# Reshaping a nanobody against a YdhG-like protein

The starting design is a nanobody that sits against helices and neighbouring loops of a YdhG-like domain-containing protein from Amylibacter.

Target sequence: MKYPFSDPQIEQIFADFPSDSRLHLIELRQLIFSTGATLSHVSKIDECLRWGQPSYVSPIGTALRLGVPKSGGFGIFAHCQSNVISNFAQTFGTDFRFDGNRGVLFETREDIQPDKLCLLIKHALTYKLNRN

Starting nanobody: QVQLVESGGGLVQAGGSLRLSCAASGFTGSATYMHWYRQAPGKEREWVAAIIADGGKTHYADSVKGRFTISRDNAKNTVYLQMNSLKPEDTAVYYCNVFGIDSSGLIFEYWGQGTQVTVSA

Here is the predicted structure of the unmutated complex.
């Protein structure tokens, strides 16, 4: 695994995800770190728990969260007061499913679309630099 | 159509200086954020410097702080990277990148073609 877990509690939360979603949520986690690695001024991504969900934030960004929505599948979420999800929806709305301004929802691995989703991740990780 | 064109690369002896340029064309409206990246042979692309839209804040990777200066000429729609005290470790292809959110809320990202910088011992 290119980005090993450093917190056993978070590793256990990933292990406890439904089997249909676990590998996809690990893939999203890997995309967050690999995207951050292309942004060297985002040299640190803090992985922690927020409301029981794995959360990812850089010093110059806003937090992303990974989890299983009540509807099933898997998702990536941002703070509803940020415009991360709303800007992504405006750019790629017909290509993805959304939970309002709170998240992007996936059923299958093919729904992830990494080339597009990395732009959401870049926006979140650099959020404070892109605000007017 | 948006184009980013880098220039100013070349061969220079260690301790020398180069000034890279990134000319931007085809942008409509909004202020943008511009970055310089570099990729050395056999290495991953790494971020070097950033300048925020109105020529305000600048940011630098630790490896270039004090030696490199990013700047912008809004009249020419051009971003510069002044590279002083060059070292062989600075040898790389240097890329201009623009990433941002326009005034309509659309996300965009563009890359230039790159310009080669070679620093000989």
């Amino acid at each position: 695994m290119k980005y090993p877990f450093s917190d056993p509690q978070i590793e256990q939360i990933f292990a406890d995800f439904p089997s249909d979603s676990r590998l996809h949520l690990i893939e999203l986690r890997q995309l967050i770190f690999s995207t951050g690695a292309t942004l060297s001024h985002v040299s640190k991504i803090d992985e922690c728990l927020r409301w029981g969900q794995p959360s990812y934030v850089s010093p110059i960004g806003t937090a992303l969260r990974l989890g299983v929505p009540k509807s099933g599948g898997f998702g990536i979420f941002a703070h509803c007061q940020s415009n991360v999800i709303s800007n992504f929806a405006q750019t790629f709305g017909t290509d993805f499913r959304f939970d309002g301004n709170r998240g992007v929802l996936f059923e299958t691995r093919e729904d992830i679309q990494p080339d597009k989703l990395c732009l959401l991740i870049k926006h979140a990780l650099t959020y404070k630099l892109n605000r007017n | 159509q948006v184009q980013l064109v880098e220039s100013g690369g070349g061969l220079v002896q260690a301790g020398g200086s180069l000034r890279l340029s990134c000319a931007a064309s085809g942008f409509t409206g909004s202020a943008t954020y511009m970055h310089w990246y570099r990729q050395a042979p056999g290495k991953e692309r790494e971020w070097v410097a950033a300048i925020i839209a109105d020529g305000g804040k600048t940011h630098y990777a630790d490896s270039v702080k004090g030696r490199f200066t990013i700047s912008r000429d809004n009249a020419k729609n051009t971003v510069y990277l002044q590279m002083n005290s060059l070292k062989p470790e600075d040898t790389a292809v240097y890329y201009c990148n623009v990433f941002g959110i326009d005034s309509s809320g659309l996300i965009f990202e563009y890359w230039g073609q790159g310009t080669q910088v070679t620093v000989s011992a």

All structures and binding effects described here come from computer prediction, not laboratory measurement. Residues are numbered sequentially along each chain, without an antibody numbering scheme.

The binder's CDR3 loop lies across the helices. Its F99 rests against target K122, H123 and N130, its I107 meets target N87, F88 and L119, and its E109 forms a salt bridge with target K122. Binder Y33 and I52 touch target L129, while framework residue W47 leans on the target loop carrying S40 and H41. Each trial alters the best design so far, called the incumbent.

## CDR2 and the target's H41 loop

Trial 1. Given H to F at position 59, the variant is expected to surpass the starting design in binding the target. In CDR2, H59 has no lasting partner, whereas F59 packs against target H41. A larger, more hydrophobic ring probably covers that histidine better. The variant becomes the incumbent.

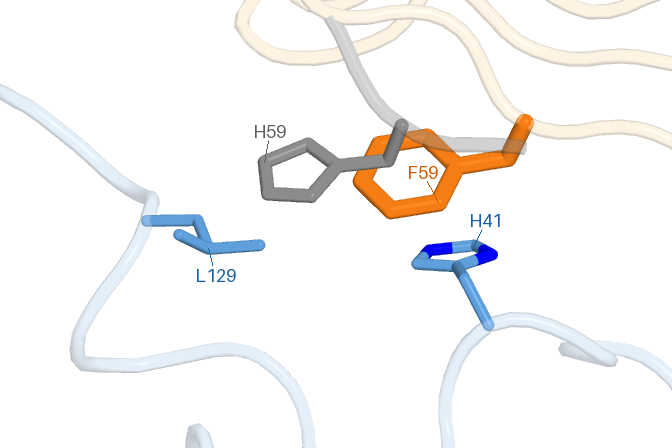
H to F at position 59, with the old side chain in gray, the new one in orange, and target H41 and L129 in blue. These views use one predicted model apiece and draw its polar contacts as dashes; the text follows the consensus of the predictions, so the two can differ.

## The CDR loops along the helices

Trial 2 combines Y to K at position 33, F to Y at 59, L to R at 106 and I to T at 107. In the prediction, this set seems to hurt binding badly. In the incumbent, Y33 touches target H41, T126 and L129, F59 also meets H41, and L106 and I107 cover the helix from target N87 to T91. The variant cannot be placed reliably, so its contacts are unknown. Adding so much polarity at packing positions may be the trouble, but no single substitution can be blamed.

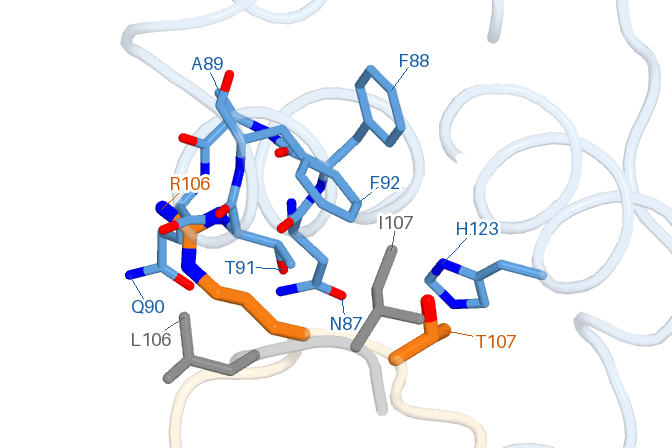
I to T at position 107 and L to R at 106, laid onto the incumbent's pose beside target N87, F88, Q90 and T91.

Trial 3. With D to Y at position 54, F to Y at 99, S to Y at 104 and G to T at 105 in place, predicted binding falls sharply. Binder D54 and S104 only graze the target, but F99 lies against target L119, K122 and H123, and the G105 backbone hydrogen bonds to target N87. No trustworthy arrangement emerges for the variant. A buried hydroxyl at 99 or a less flexible backbone at 105 could each contribute.

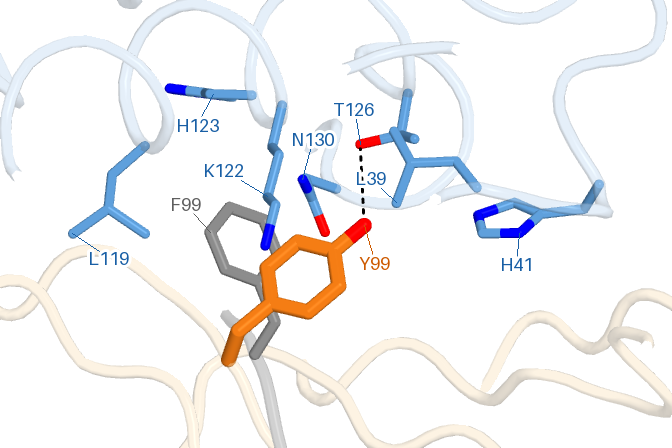
F to Y at position 99, among target L119, K122, H123 and T126.

Trial 4 tries I to T at position 101, L to S at 106, I to P at 107 and E to D at 109; binding drops steeply, per the model. The original CDR3 residues span the helical site, from I101 on target H123 and N130 to L106 on target Q90 and T91. Where their replacements sit is uncertain. Proline could disturb the backbone hydrogen bond from position 107 to target T91, and the shorter aspartate may struggle to reach target K122.

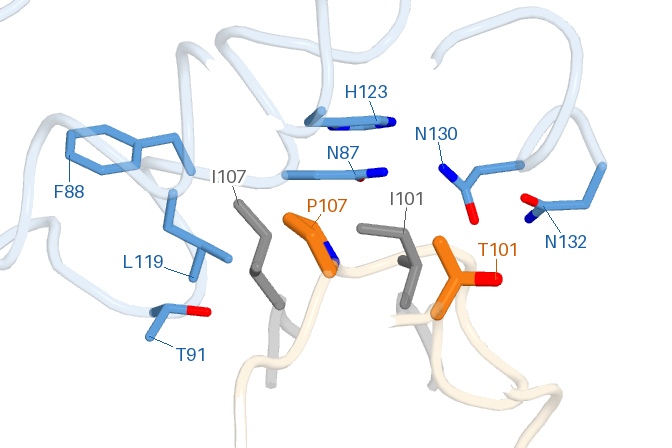
I to P at position 107 and I to T at 101, near target N87, F88, T91 and H123.

Trial 5. When it comes to I to F at position 52, D to S at 54, F to A at 59 and G to R at 105, modelled binding gets much worse. Beforehand, I52 packs against target L129, F59 against target H41, and G105 bonds to target N87. Afterwards there is no dependable pose to inspect. Losing the ring at 59 and crowding position 105 are both plausible causes. The incumbent still carries only F59 as a change.

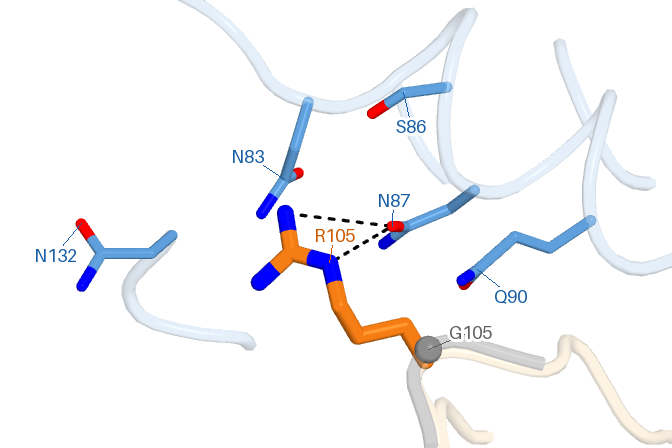
G to R at position 105, beside target S86, N87 and Q90.

Trial 6. The binder bearing L to R at position 106 alone is predicted to engage the target about as tightly as the incumbent. Arginine lies against target Q90 and T91 as leucine does, perhaps because its hydrocarbon stem offers a similar surface. Elsewhere, binder F99 picks up target N130 as binder T32 loses its packing there, and binder I101 gains target N87. The substitution is not kept, and by itself it seems unlikely to explain trial 2.

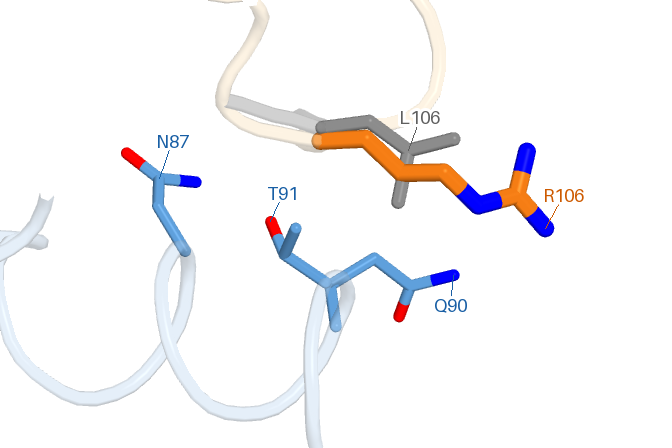
L to R at position 106, with target N87, Q90 and T91.

Trial 7. Given T to I at position 32, I to V at 101, L to R at 106 and I to L at 107, the variant is expected to outdo the incumbent. I32 still packs against target L129 and N130, though without threonine's hydrogen bond to N130. V101 retains target H123 but loses N130, and R106 retains target Q90 but loses T91.

L107 preserves isoleucine's contacts and also reaches target H123. Leucine's branching may suit this patch better, although the gain cannot be assigned to one substitution. All four enter the new incumbent.

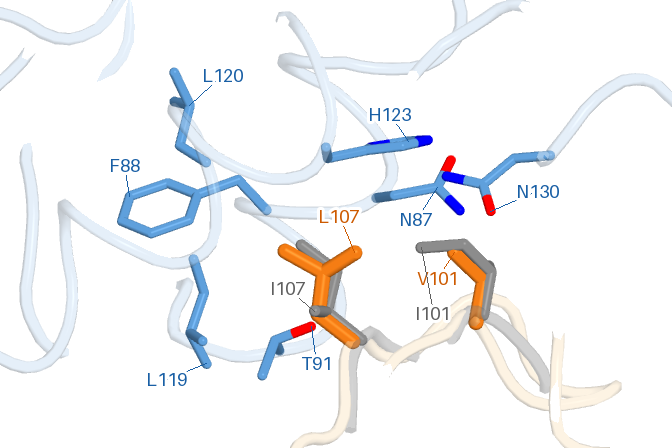
I to L at position 107 and I to V at 101, around target N87, F88, L119 and H123.

## Around target H41 and K122

Trial 8. Reverting F to H at position 59 seems, in the model, to hurt binding. The packing against target H41 disappears, and histidine again finds no stable partner. This mirrors trial 1 and supports keeping F59.

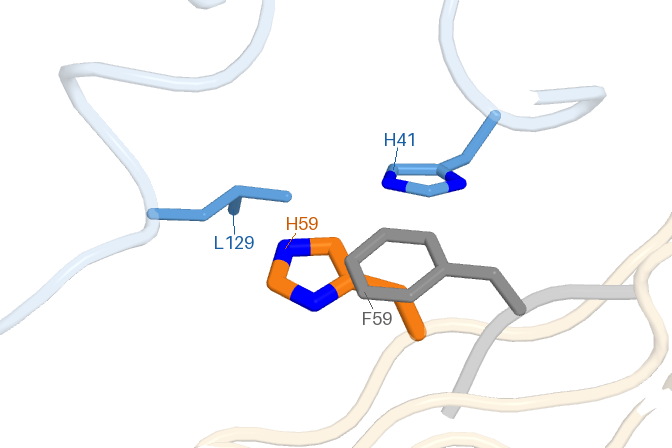
F to H at position 59, next to target H41 and L129.

Trial 9. With F to V at position 99 in place, computed binding falls a long way. The phenyl ring spans target L119, K122 and H123, while the valine variant has no convincing placement. Hydrophobicity alone appears insufficient here, and the ring's reach or flat face probably matters.

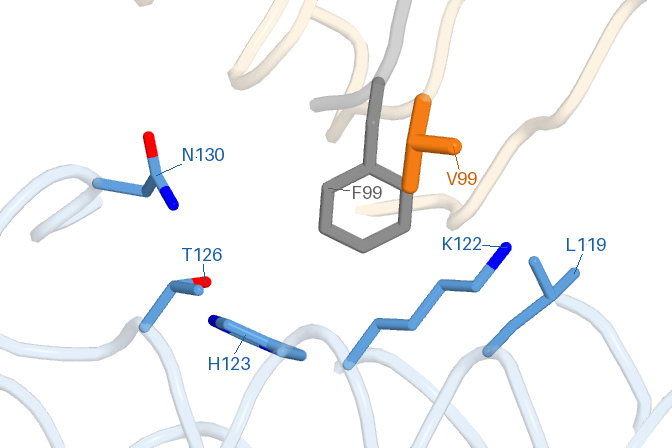
F to V at position 99, facing target L119, K122 and H123.

Trial 10 tries E to Y at position 109; binding drops heavily, per the model. Tyrosine still touches target L119 but gives up both the packing and the salt bridge with target K122. Binder Y37 also loses its hydrogen bond to the backbone of target T38. The likely lesson is that a neutral ring cannot replace a negative charge beside this lysine.

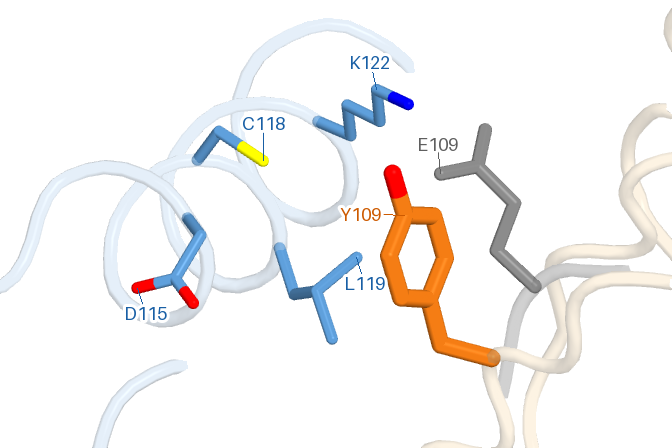
E to Y at position 109, near target D115, L119 and K122.

Trial 11. As for F to S at position 99, predicted binding gets far worse. Small, polar serine has little to offer the surface of target L119, K122 and H123 that phenylalanine covers, and the variant's pose is unresolved. Together with valine, it suggests that the interface depends on this ring. The design from trial 7 remains the incumbent.

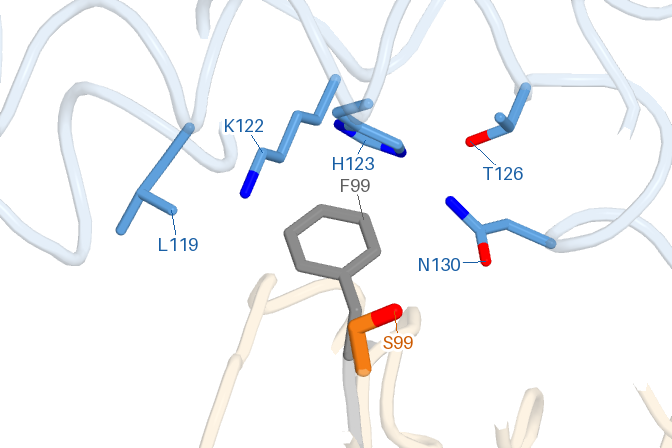
F to S at position 99, laid onto the incumbent's pose by target L119, K122 and H123.

## CDR1 and target L129

Trial 12. The binder bearing Y to L at position 33 is predicted to engage the target more tightly than the incumbent. Tyrosine touches target T126 and L129, while leucine keeps only L129. Nearby, binder H35 gains a hydrogen bond to the backbone of target S40, so the smaller side chain may let this region settle closer to the target loop. L33 is carried forward.

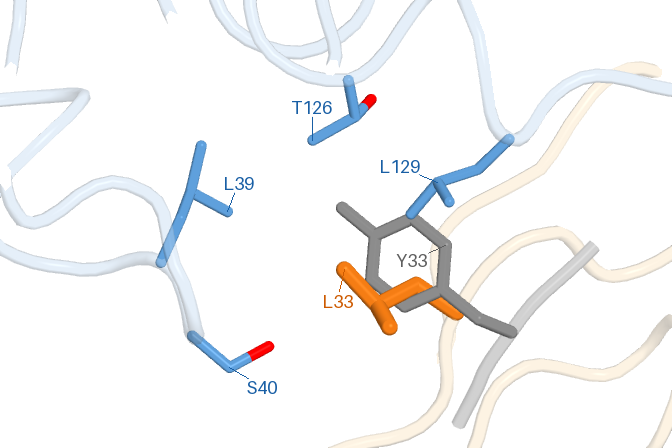
Y to L at position 33, with target L39, S40, T126 and L129.

## CDR3 and the CDR2 edge

Trial 13. Given L to Q at position 107, the variant is expected to fall far short of the incumbent. Glutamine keeps leucine's contacts and adds hydrogen bonds to target H123 and the backbone of target V84. Binder V101 gains target H123, but packing is lost between binder H35 and target S40, binder R106 and target T91, and binder E109 and target L119. The contacts at 107 alone do not explain the decline. Stripping water from an amide beside target F88 and L119 may cost more than the new bonds repay.

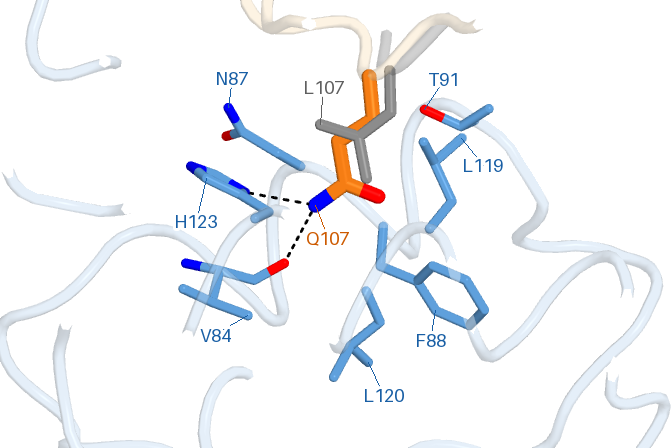
L to Q at position 107, among target V84, F88, L119 and H123.

Trial 14. Changing D to G at position 54 seems to matter little for predicted binding. Neither residue holds a persistent contact with the target, which fits a position at the edge of the interface. The incumbent keeps D54.

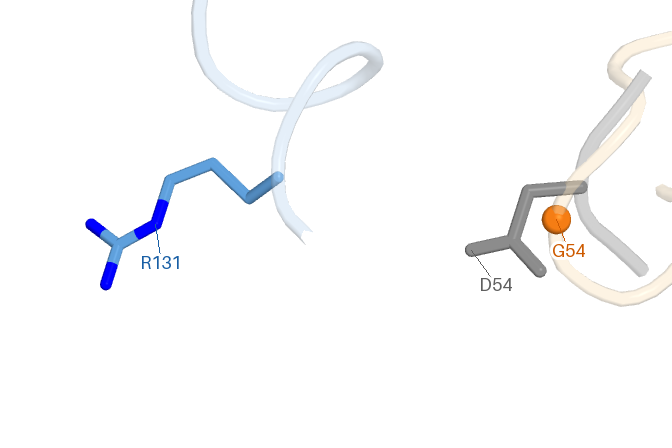
D to G at position 54, with target R131.

Trial 15. With I to M at position 52, V to H at 101, R to K at 106 and L to N at 107 in place, modelled binding falls steeply. In the incumbent, I52 meets target L129, V101 brushes target N87, R106 lies on target Q90 and T91, and L107 occupies the patch around target F88. The variant gives no reliable pose for comparison. Asparagine at 107 is a suspect in light of trial 13, though its effect is not isolated.

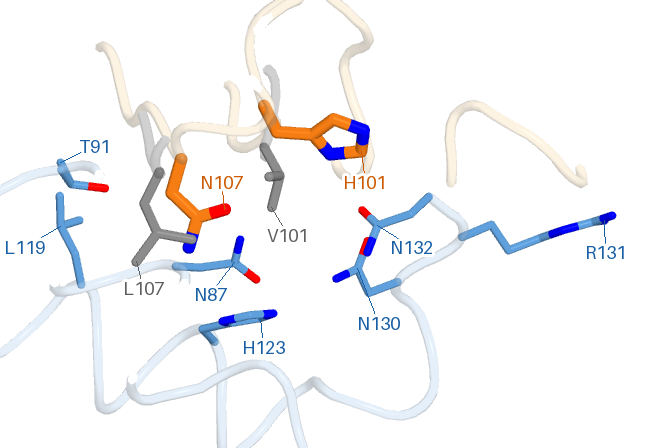
L to N at position 107 and V to H at 101, laid onto the incumbent's pose near target N87, T91, L119 and H123.

## The whole interface

The best design overall comes from trial 12 and is predicted to bind far better than the start, with a confidently modelled interface. Its new residues are I32, L33, F59, V101, R106 and L107.

Final nanobody: QVQLVESGGGLVQAGGSLRLSCAASGFTGSAILMHWYRQAPGKEREWVAAIIADGGKTFYADSVKGRFTISRDNAKNTVYLQMNSLKPEDTAVYYCNVFGVDSSGRLFEYWGQGTQVTVSA

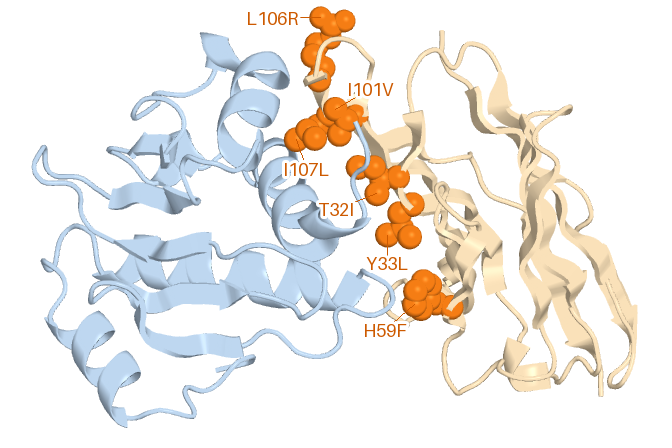
The final complex, with the target in pale blue, the binder in pale orange and side chains that differ from the start as orange spheres.

Against the target's helices, the predictions favor a CDR3 with phenylalanine at 99 across target L119, K122 and H123, a branched hydrophobic residue such as leucine at 107 beside target F88, and glutamate at 109 paired with target K122. The favored designs also keep backbone hydrogen bonds from binder 105 and 107 to target N87 and T91.

Around the target's loop and L129, the predictions favor phenylalanine over histidine at binder position 59 and leucine over tyrosine at 33. Position 106 accepts leucine or arginine, and 54 accepts aspartate or glycine. They disfavor shrinking 99, trading the charge at 109 for a ring, and putting a polar side chain at 107, even one that adds hydrogen bonds.